Shaping a minibinder for a phage tail terminator

The target is a tail terminator protein, or possibly one domain of it, from the tailed bacteriophages (Caudoviricetes). Its site centres on the exposed edge of a beta strand and the helix beside it.

Target sequence: MPIANYTTTMTVNASVEKITKMLIKAGVRAIQTEYGPQGNARGLTFSMDTEWGERQFSLPVRVEGVLEALKRQKVEPRYQKFAHAERVAWRIAHDWLRAQLAIIDAGMTTTAEVFFPYLVLGYDQATPITAYKQYTTTQREIVQ

Starting binder, 63 residues: EFILREKGDYLVIYAKKPGKPEGKIVLAVLKELWEDKKYREKYIEYLKEKYPDYKFKVVFKKD

Structure prediction before any mutation:
Amino acid sequence: MPIANYTTTMTVNASVEKITKMLIKAGVRAIQTEYGPQGNARGLTFSMDTEWGERQFSLPVRVEGVLEALKRQKVEPRYQKFAHAERVAWRIAHDWLRAQLAIIDAGMTTTAEVFFPYLVLGYDQATPITAYKQYTTTQREIVQ
Amino acid sequence: EFILREKGDYLVIYAKKPGKPEGKIVLAVLKELWEDKKYREKYIEYLKEKYPDYKFKVVFKKD
């Protein structure tokens, strides 16, 4: 089955604008959209109130993974370019966030539960250390 | 340059390069946080660190 929304024409900026509006409606305190050296959008860091107080979450948007998936699935060559993979990646991120915010709004879960793997526990220089990253590191150290 | 746009209770900050048709959102933050000097200085430091080639240009726009 092909990757979701792989033919999207929605621009990265449009997806970021929609994500920003959704998070604002959800009561976000701040959103930082992260860009790489080439100006490509690479992820989001946002802060929200949780049962633990205000917490920050880092959500990477890994465009390279989408590009690899498009190539592996052998979609039309015009869709196998980095710029298109960027559009697809951000459309997927938008759709995923919409679903997460919907289940939070429905009372099926909480912000803390949904976004826990992305919870920022600290930084290694400018790079966030998420709960997922810390758990993964701890599991490696225990097994070694 | 950074362009600051007011949107309800939020301030949305765009990074715009000369010759580009439209800026990119780099920050959206509650206005009450931006009006707090401690938070504002933190976000300004973040923007300067991440986007050292950009200058603040106060362009206040309402939607």
């Amino acid at each position: 089955m092909p990757i979701a929304n792989y033919t999207t024409t929605m621009t990265v900026n449009a997806s970021v604008e929609k994500i920003t509006k959704m998070l604002i409606k959800a009561g976000v305190r701040a959103i930082q959209t992260e860009y790489g050296p080439q100006g490509n959008a690479r992820g989001l860091t946002f802060s929200m109130d949780t049962e633990w107080g205000e917490r920050q979450f880092s959500l990477p948007v890994r465009v390279e993974g989408v590009l690899e998936a498009l190539k592996r699935q052998k979609v039309e060559p015009r869709y196998q370019k980095f710029a298109h993979a960027e559009r697809v990646a951000w459309r997927i991120a938008h759709d995923w966030l919409r679903a997460q915010l919907a289940i939070i709004d429905a009372g099926m879960t909480t912000t803390a539960e949904v976004f826990f793997p992305y919870l920022v526990l600290g930084y290694d220089q400018a790079t966030p250390i998420t709960a997922y990253k810390q758990y993964t590191t701890t599991q490696r150290e225990i097994v070694q | 340059e950074f362009i600051l746009r007011e949107k309800g209770d939020y301030l949305v900050i765009y990074a715009k390069k000369p010759g580009k048709p439209e800026g990119k959102i780099v920050l959206a933050v509650l206005k009450e946080l931006w009006e707090d000097k401690k938070y504002r200085e933190k976000y300004i430091e973040y923007l300067k660190e991440k986007y050292p080639d950009y200058k603040f240009k106060v362009v206040f726009k309402k939607d």

Every structure and every verdict on binding here comes from prediction, not measurement.

At the start, the binder's second strand runs along the target's edge, with binder V26, A28 and L30 making backbone hydrogen bonds to target T33, I31 and R29, respectively. Each step applies one or more swaps to the current lead, the best design so far.

Step 1. What does K24Q/L27Y/A28P do to the second strand? Binder K24 lies against target Y35 and hydrogen-bonds to the backbone of G39, binder L27 grazes target I31 and Q32, and binder A28 both pairs with and rests on target I31.

Result: The variant is predicted to bind far worse and is dropped. It has no reliable placement on the target. Proline lacks the amide hydrogen needed for strand pairing, making A28P the natural suspect, though the swaps are not tested separately.

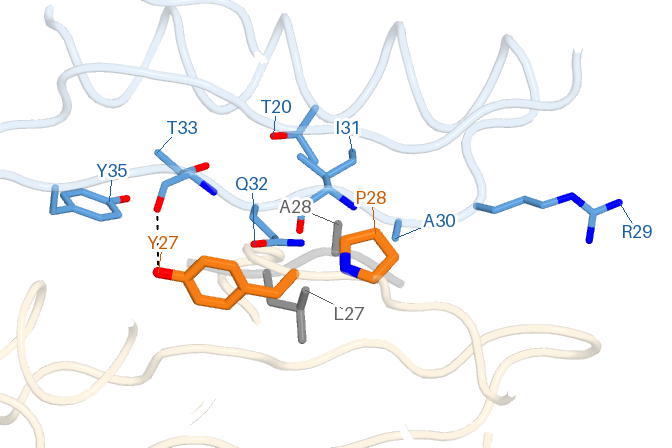
A28P and L27Y near target I31, Q32 and T33, with old side chains gray, new ones orange and target residues blue. Each close-up shows one of several predicted models, with close polar atoms joined by dashes; a bond that most other predictions lack is treated as absent in the text.

Step 2. How does E1S/F60V/D63N fare? Binder E1 and D63 are the chain ends, F60 is in the third strand, and none keeps a contact with the target.

Result: The modelled interaction gets stronger, and this becomes the current lead. The new residues make no lasting contact either, so contacts do not explain the gain.

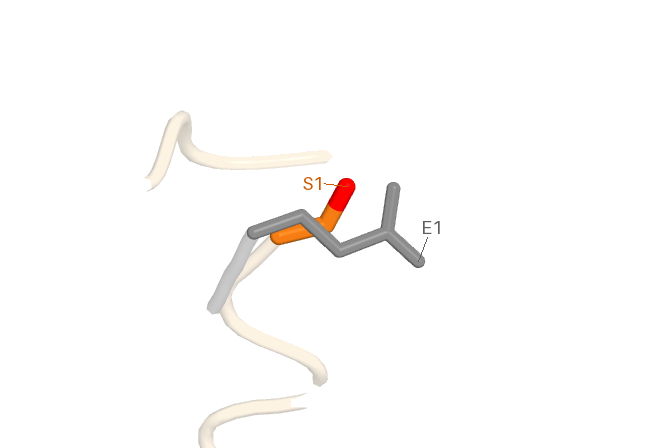
E1S, with no target residue near enough to draw.

Step 3. What follows from A28G/L30F? Binder A28 and L30 meet target I31 and R29, respectively, through both backbone bonds and packing.

Result: Predicted binding is much weaker, with no trustworthy pose, and the lead stays. Glycine may loosen the paired strand, or phenylalanine may crowd its end.

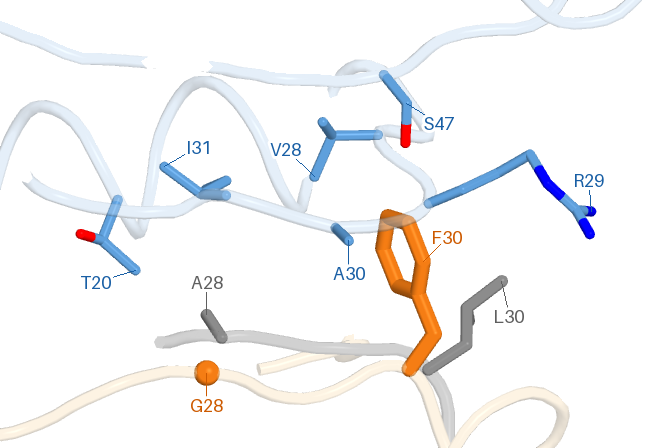
L30F and A28G laid onto the earlier pose, near target R29, A30 and I31.

Step 4. What about Y46W alone? Binder Y46, in the second helix, leans on target Q32.

Result: The swap is predicted to be tolerated, with little change, and is not kept. Tryptophan leans on the same glutamine, suggesting that either ring serves.

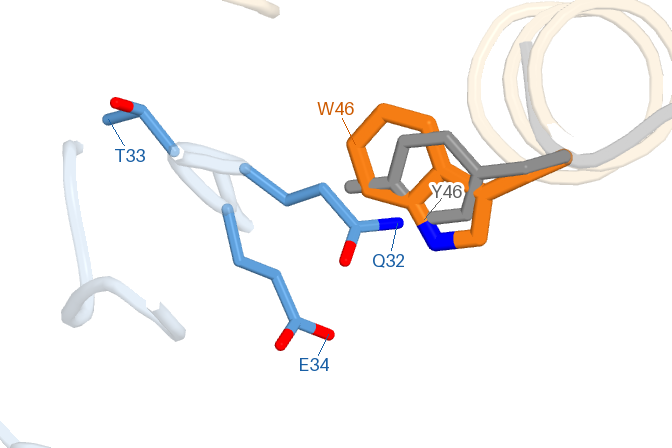
Y46W beside target Q32, T33 and E34.

Step 5. Where does Y14F/I25F/Y39G take the design? Binder Y14, in the first strand, brushes target E17. Binder I25 sits against target V16 and E17, its backbone bonded to Y35. In the second helix, binder Y39 lightly touches target R29 and E54.

Result: The set is predicted to be very damaging and is discarded. Positions 14 and 39 lose contact, while binder F25 keeps the backbone bond but now meets target T20, I31 and T33. Binder K24 loses its bond to target G39, and binder V26 leaves target Y35. The larger ring may unseat the strand, although glycine could also weaken the helix.

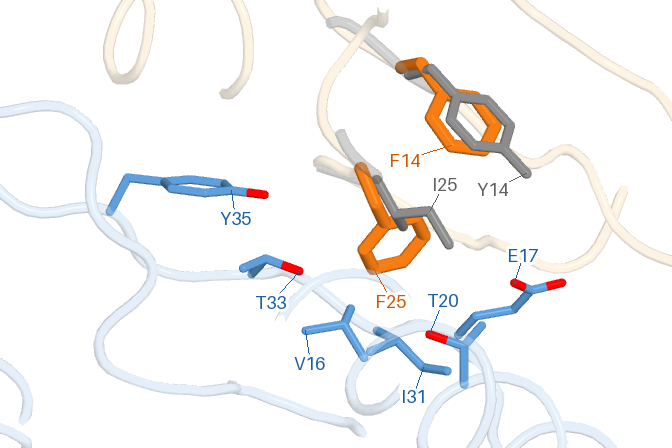
I25F and Y14F with target V16, E17, T20, I31, T33 and Y35.

Step 6. What happens when L27G/V29A trims the second strand? Binder L27 only skims target I31 and Q32, and binder V29 rests on target A30.

Result: This design is predicted to bind more weakly, so the lead holds. Both positions keep similar contacts. Elsewhere, binder E32 gains a salt bridge to target R29, while binder K24 loses its bond to target G39. Glycine and alanine favor strands less than the residues they replace, which may be the cost.

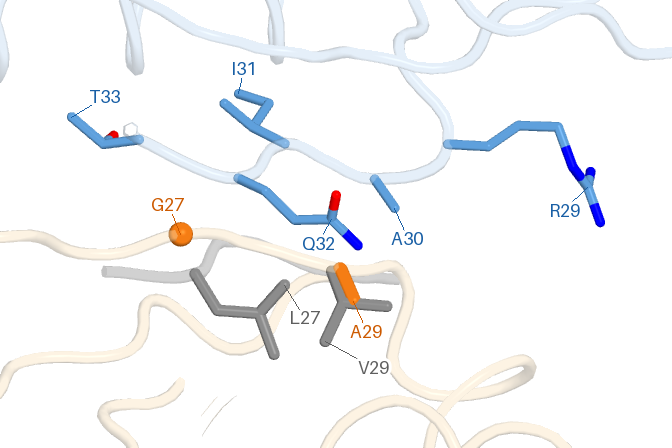
V29A and L27G along target R29 to T33.

Step 7. How does the interface respond to Y10W/L30A? Binder Y10, in the first strand, lies on target I24 and V28 and hydrogen-bonds to the V28 backbone. Binder L30 pairs with and covers target R29.

Result: The modelled interaction gets weaker, and neither swap is kept. Binder W10 retains only target I24, and binder A28 stops packing against target I31, although binder A30 still engages R29. Losing the tyrosine hydroxyl or the leucine's bulk could be responsible.

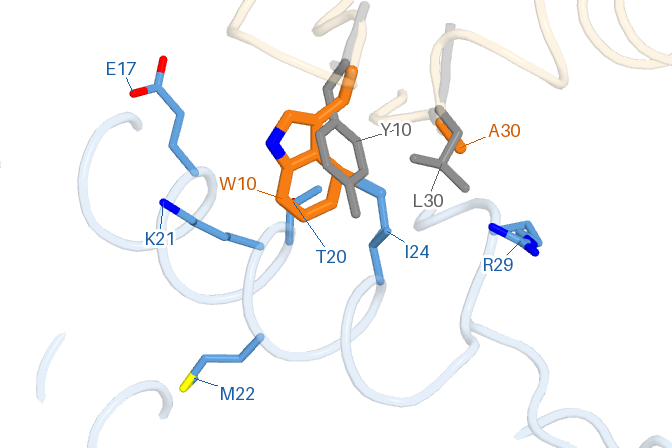
Y10W and L30A near target K21, I24 and R29, with the old binder laid onto the new pose.

Step 8. And L30A/Y51K? Alongside the same swap opposite target R29, this replaces binder Y51, a loop residue that bonds to the backbone of target T33 and rests against Y35.

Result: The pair is predicted to bind worse and is set aside. Binder A30 keeps its partner, but K51 holds nothing steadily, and binder V29 loses its packing. A flexible lysine probably substitutes poorly for the ring, yet L30A, shared with step 7, may contribute.

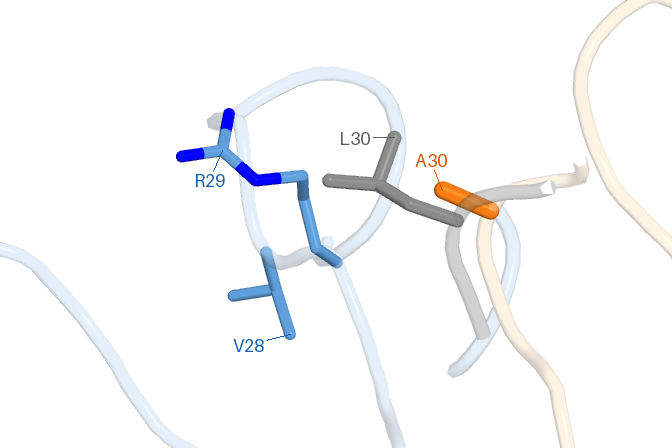
L30A beside target V28 and R29.

Step 9. What does the charge reversal K20E do? Binder K20 lies in a loop with no regular target contact.

Result: Predicted binding is about the same, and the lead is unchanged. Glutamate also stays clear of the target, which probably explains the indifference.

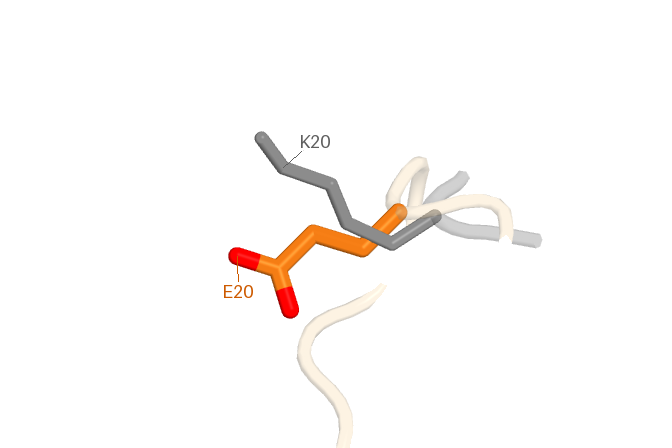
K20E, with no target residue within drawing range.

Step 10. What comes of Y10W/K24I? Binder Y10 contacts target I24 and V28, and binder K24 contacts target Y35 and G39. Each makes a hydrogen bond to the target's backbone.

Result: The variant is predicted to bind far more weakly and is rejected. Without a dependable pose, its contacts cannot be read. Y10W recurs from step 7 and invites suspicion, but it has not been tried alone.

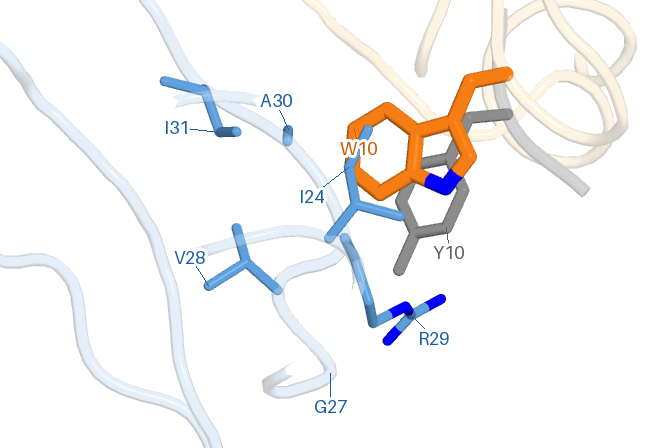
Y10W near target I24, G27 and V28.

Step 11. How does K24I/Y46W compare? Binder K24 touches target Y35 and G39, as before, and binder Y46 touches target Q32.

Result: This pair is predicted to bind more tightly and becomes the current lead. Binder I24 nestles against target N13 and Y35, binder W46 spans target Q32 and E34, and the backbone of binder G23 gains a bond to target N13. Since Y46W alone changes little, the gain seems to need K24I, by itself or with the tryptophan. Isoleucine suits strands and offers compact nonpolar surface. Step 10 shows that its company matters.

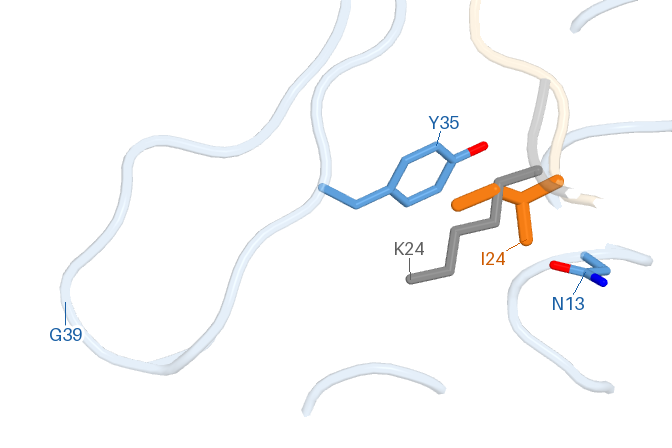
K24I with target N13, Y35 and G39.

Step 12. What if L30E puts an acid opposite target R29? Binder L30 pairs with that arginine's backbone and packs against it.

Result: The modelled interaction gets much weaker, and leucine stays. A salt bridge to R29 does form and the pairing survives, but the binder shifts, losing its G23 and I24 contacts with target N13 and its K50 packing against target E34. As the L30A variants also hint, this spot may prefer leucine's nonpolar bulk along the arginine's stem.

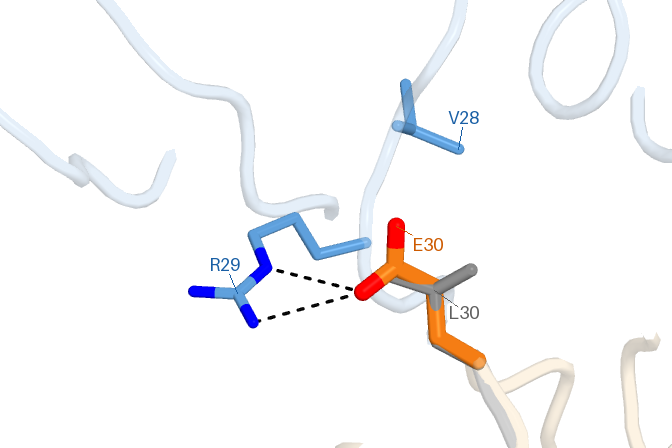
L30E next to target V28 and R29.

Step 13. What is the effect of E49R? Binder E49, in the second helix, makes only glancing contact with target A126.

Result: The swap is predicted to be damaging and is not adopted. Arginine finds no steady partner, while binder V26 regains target Y35. These small contact changes do not account for the loss.

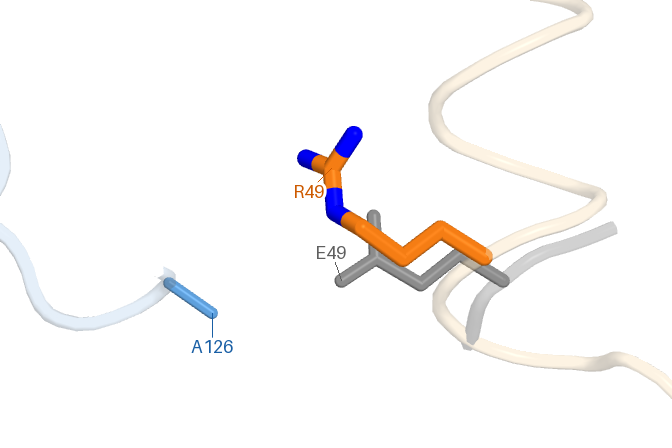
E49R with target A126.

Step 14. How does A28F/K50E play out? Binder A28 pairs with and touches target I31, and binder K50, in the second helix, forms a salt bridge with target E34.

Result: The design is predicted to bind much worse, leaving the lead in place. Binder F28 reaches target T20 and I24 as well as I31, and binder E50 moves to target T45 and Y123. The pose shifts, giving up contacts with target N13 and the packing of binder I25 against target E17. The ring may wedge the strand out of position, and the lost salt bridge may add to the cost.

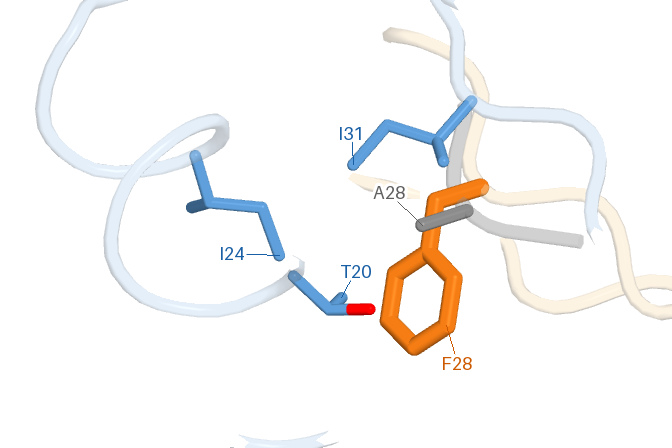
A28F among target T20, I24 and I31.

Step 15. What does exchanging rings in Y14H/Y39F/Y43W bring? Binder Y14 brushes target E17, and binder Y39 brushes target R29 and E54. Binder Y43, in the second helix, lies over target A30 and Q32.

Result: Predicted binding falls steeply, no convincing pose emerges, and the tyrosines stay. Their hydroxyls may matter, or tryptophan may be too large at 43, but no single swap can be blamed.

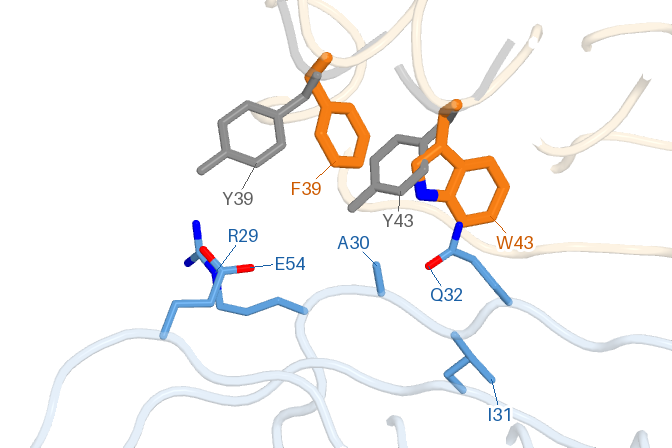
Y43W and Y39F laid onto the earlier pose, near target R29, A30, Q32 and E54.

Step 16. What happens with G8Y? Binder G8 sits in a loop before the first strand and has no stable contact with the target.

Result: The swap is predicted to be advantageous and gives a new current lead. Tyrosine lies against K21, I24 and K25 on the target helix. The pose shifts, bringing binder L4 onto target K25, A26 and I104, while binder Y10 releases target V28 and binder I24 releases target N13. An aromatic ring suits isoleucine and the carbon stems of lysines, and the added packing probably outweighs those losses.

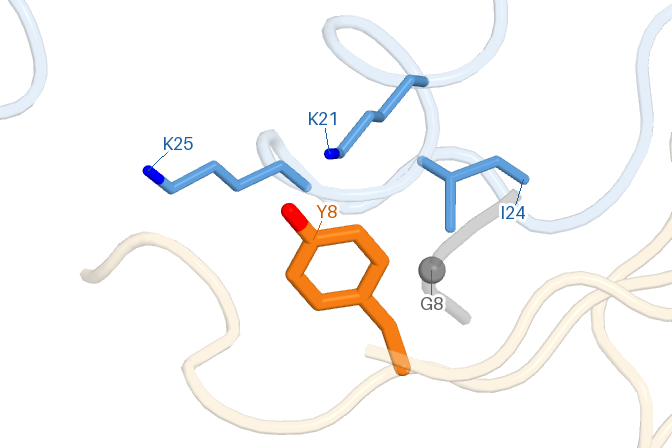
G8Y with target K21, I24 and K25, the old binder laid onto the new pose.

Step 17. What does R5Y do in the same loop? Binder R5 hydrogen-bonds to the backbone of target I24, G27 and V28, pairs its own backbone with that of K25, and lies against K25 and G27.

Result: This variant is predicted to bind far worse, so arginine remains. Tyrosine merely grazes target K25, and binder L4 loses its packing too. Arginine probably caps the end of the target helix with a spread of hydrogen-bond donors that tyrosine cannot match.

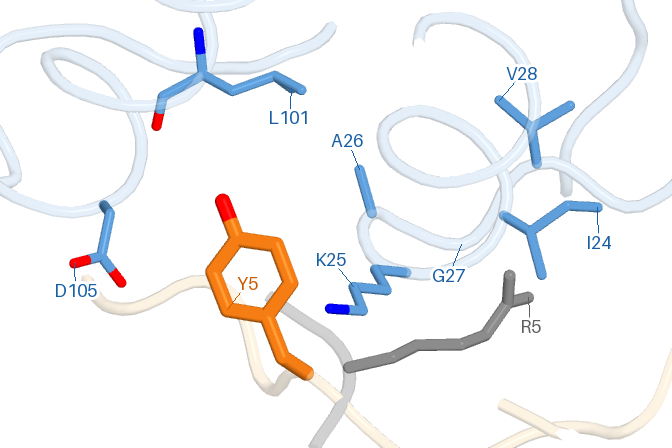
R5Y near target I24, K25, A26, G27 and V28.

Step 18. What about L4F/W46Y? In the loop, binder L4 touches target K25, A26, I104 and D105, while binder W46 rests on target Q32.

Result: The modelled interaction is about as strong as before, and the swaps are not carried forward. Binder F4 covers much the same patch, meeting target L101 in place of I104, and binder Y46 keeps Q32. Both positions seem to accept more than one bulky side chain, although opposing effects could cancel.

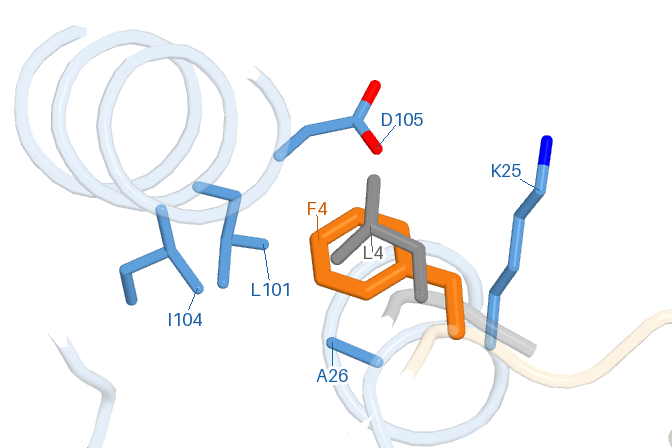
L4F with target K25, A26, L101, I104 and D105.

The best design overall comes from step 16. It carries E1S/G8Y/K24I/Y46W/F60V/D63N and is predicted to bind far better than the start, with a confidently modelled interface.

Final sequence: SFILREKYDYLVIYAKKPGKPEGIIVLAVLKELWEDKKYREKYIEWLKEKYPDYKFKVVVKKN

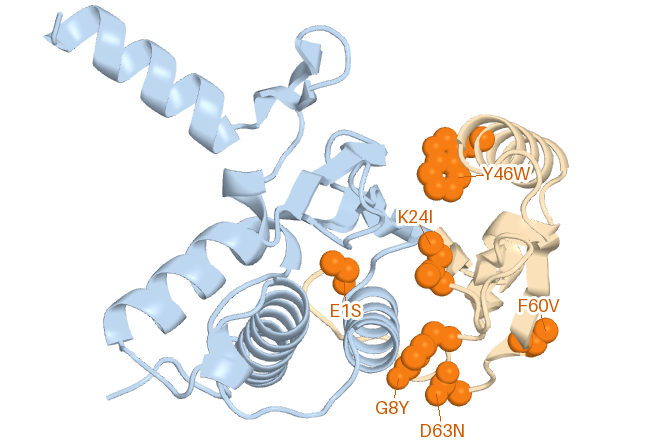
The final complex, with the target pale blue, the binder pale orange and side chains changed from the start as orange spheres.

For this target, the predictions favor a binder strand whose positions 26, 28 and 30 pair with target T33, I31 and R29. They favor nonpolar side chains along it: isoleucine at 24 and 25, a small alanine at 28, valine at 29 and leucine at 30. Around the strand, the best model places binder Y10 and Y14 against the target helix and binder Y43 over target A30, and either tyrosine or tryptophan serves at 46, against target Q32.

The predictions also favor a grip around the end of the target helix, with tyrosine at binder position 8, arginine at 5 to bond with the backbone, and leucine or phenylalanine at 4. They argue directly against glutamate at 30, tyrosine at 5 and arginine at 49. Less certainly, because these appear only in combination, they argue against proline or glycine in the paired strand, large rings at 25, 28 or 30, and tryptophan at 10.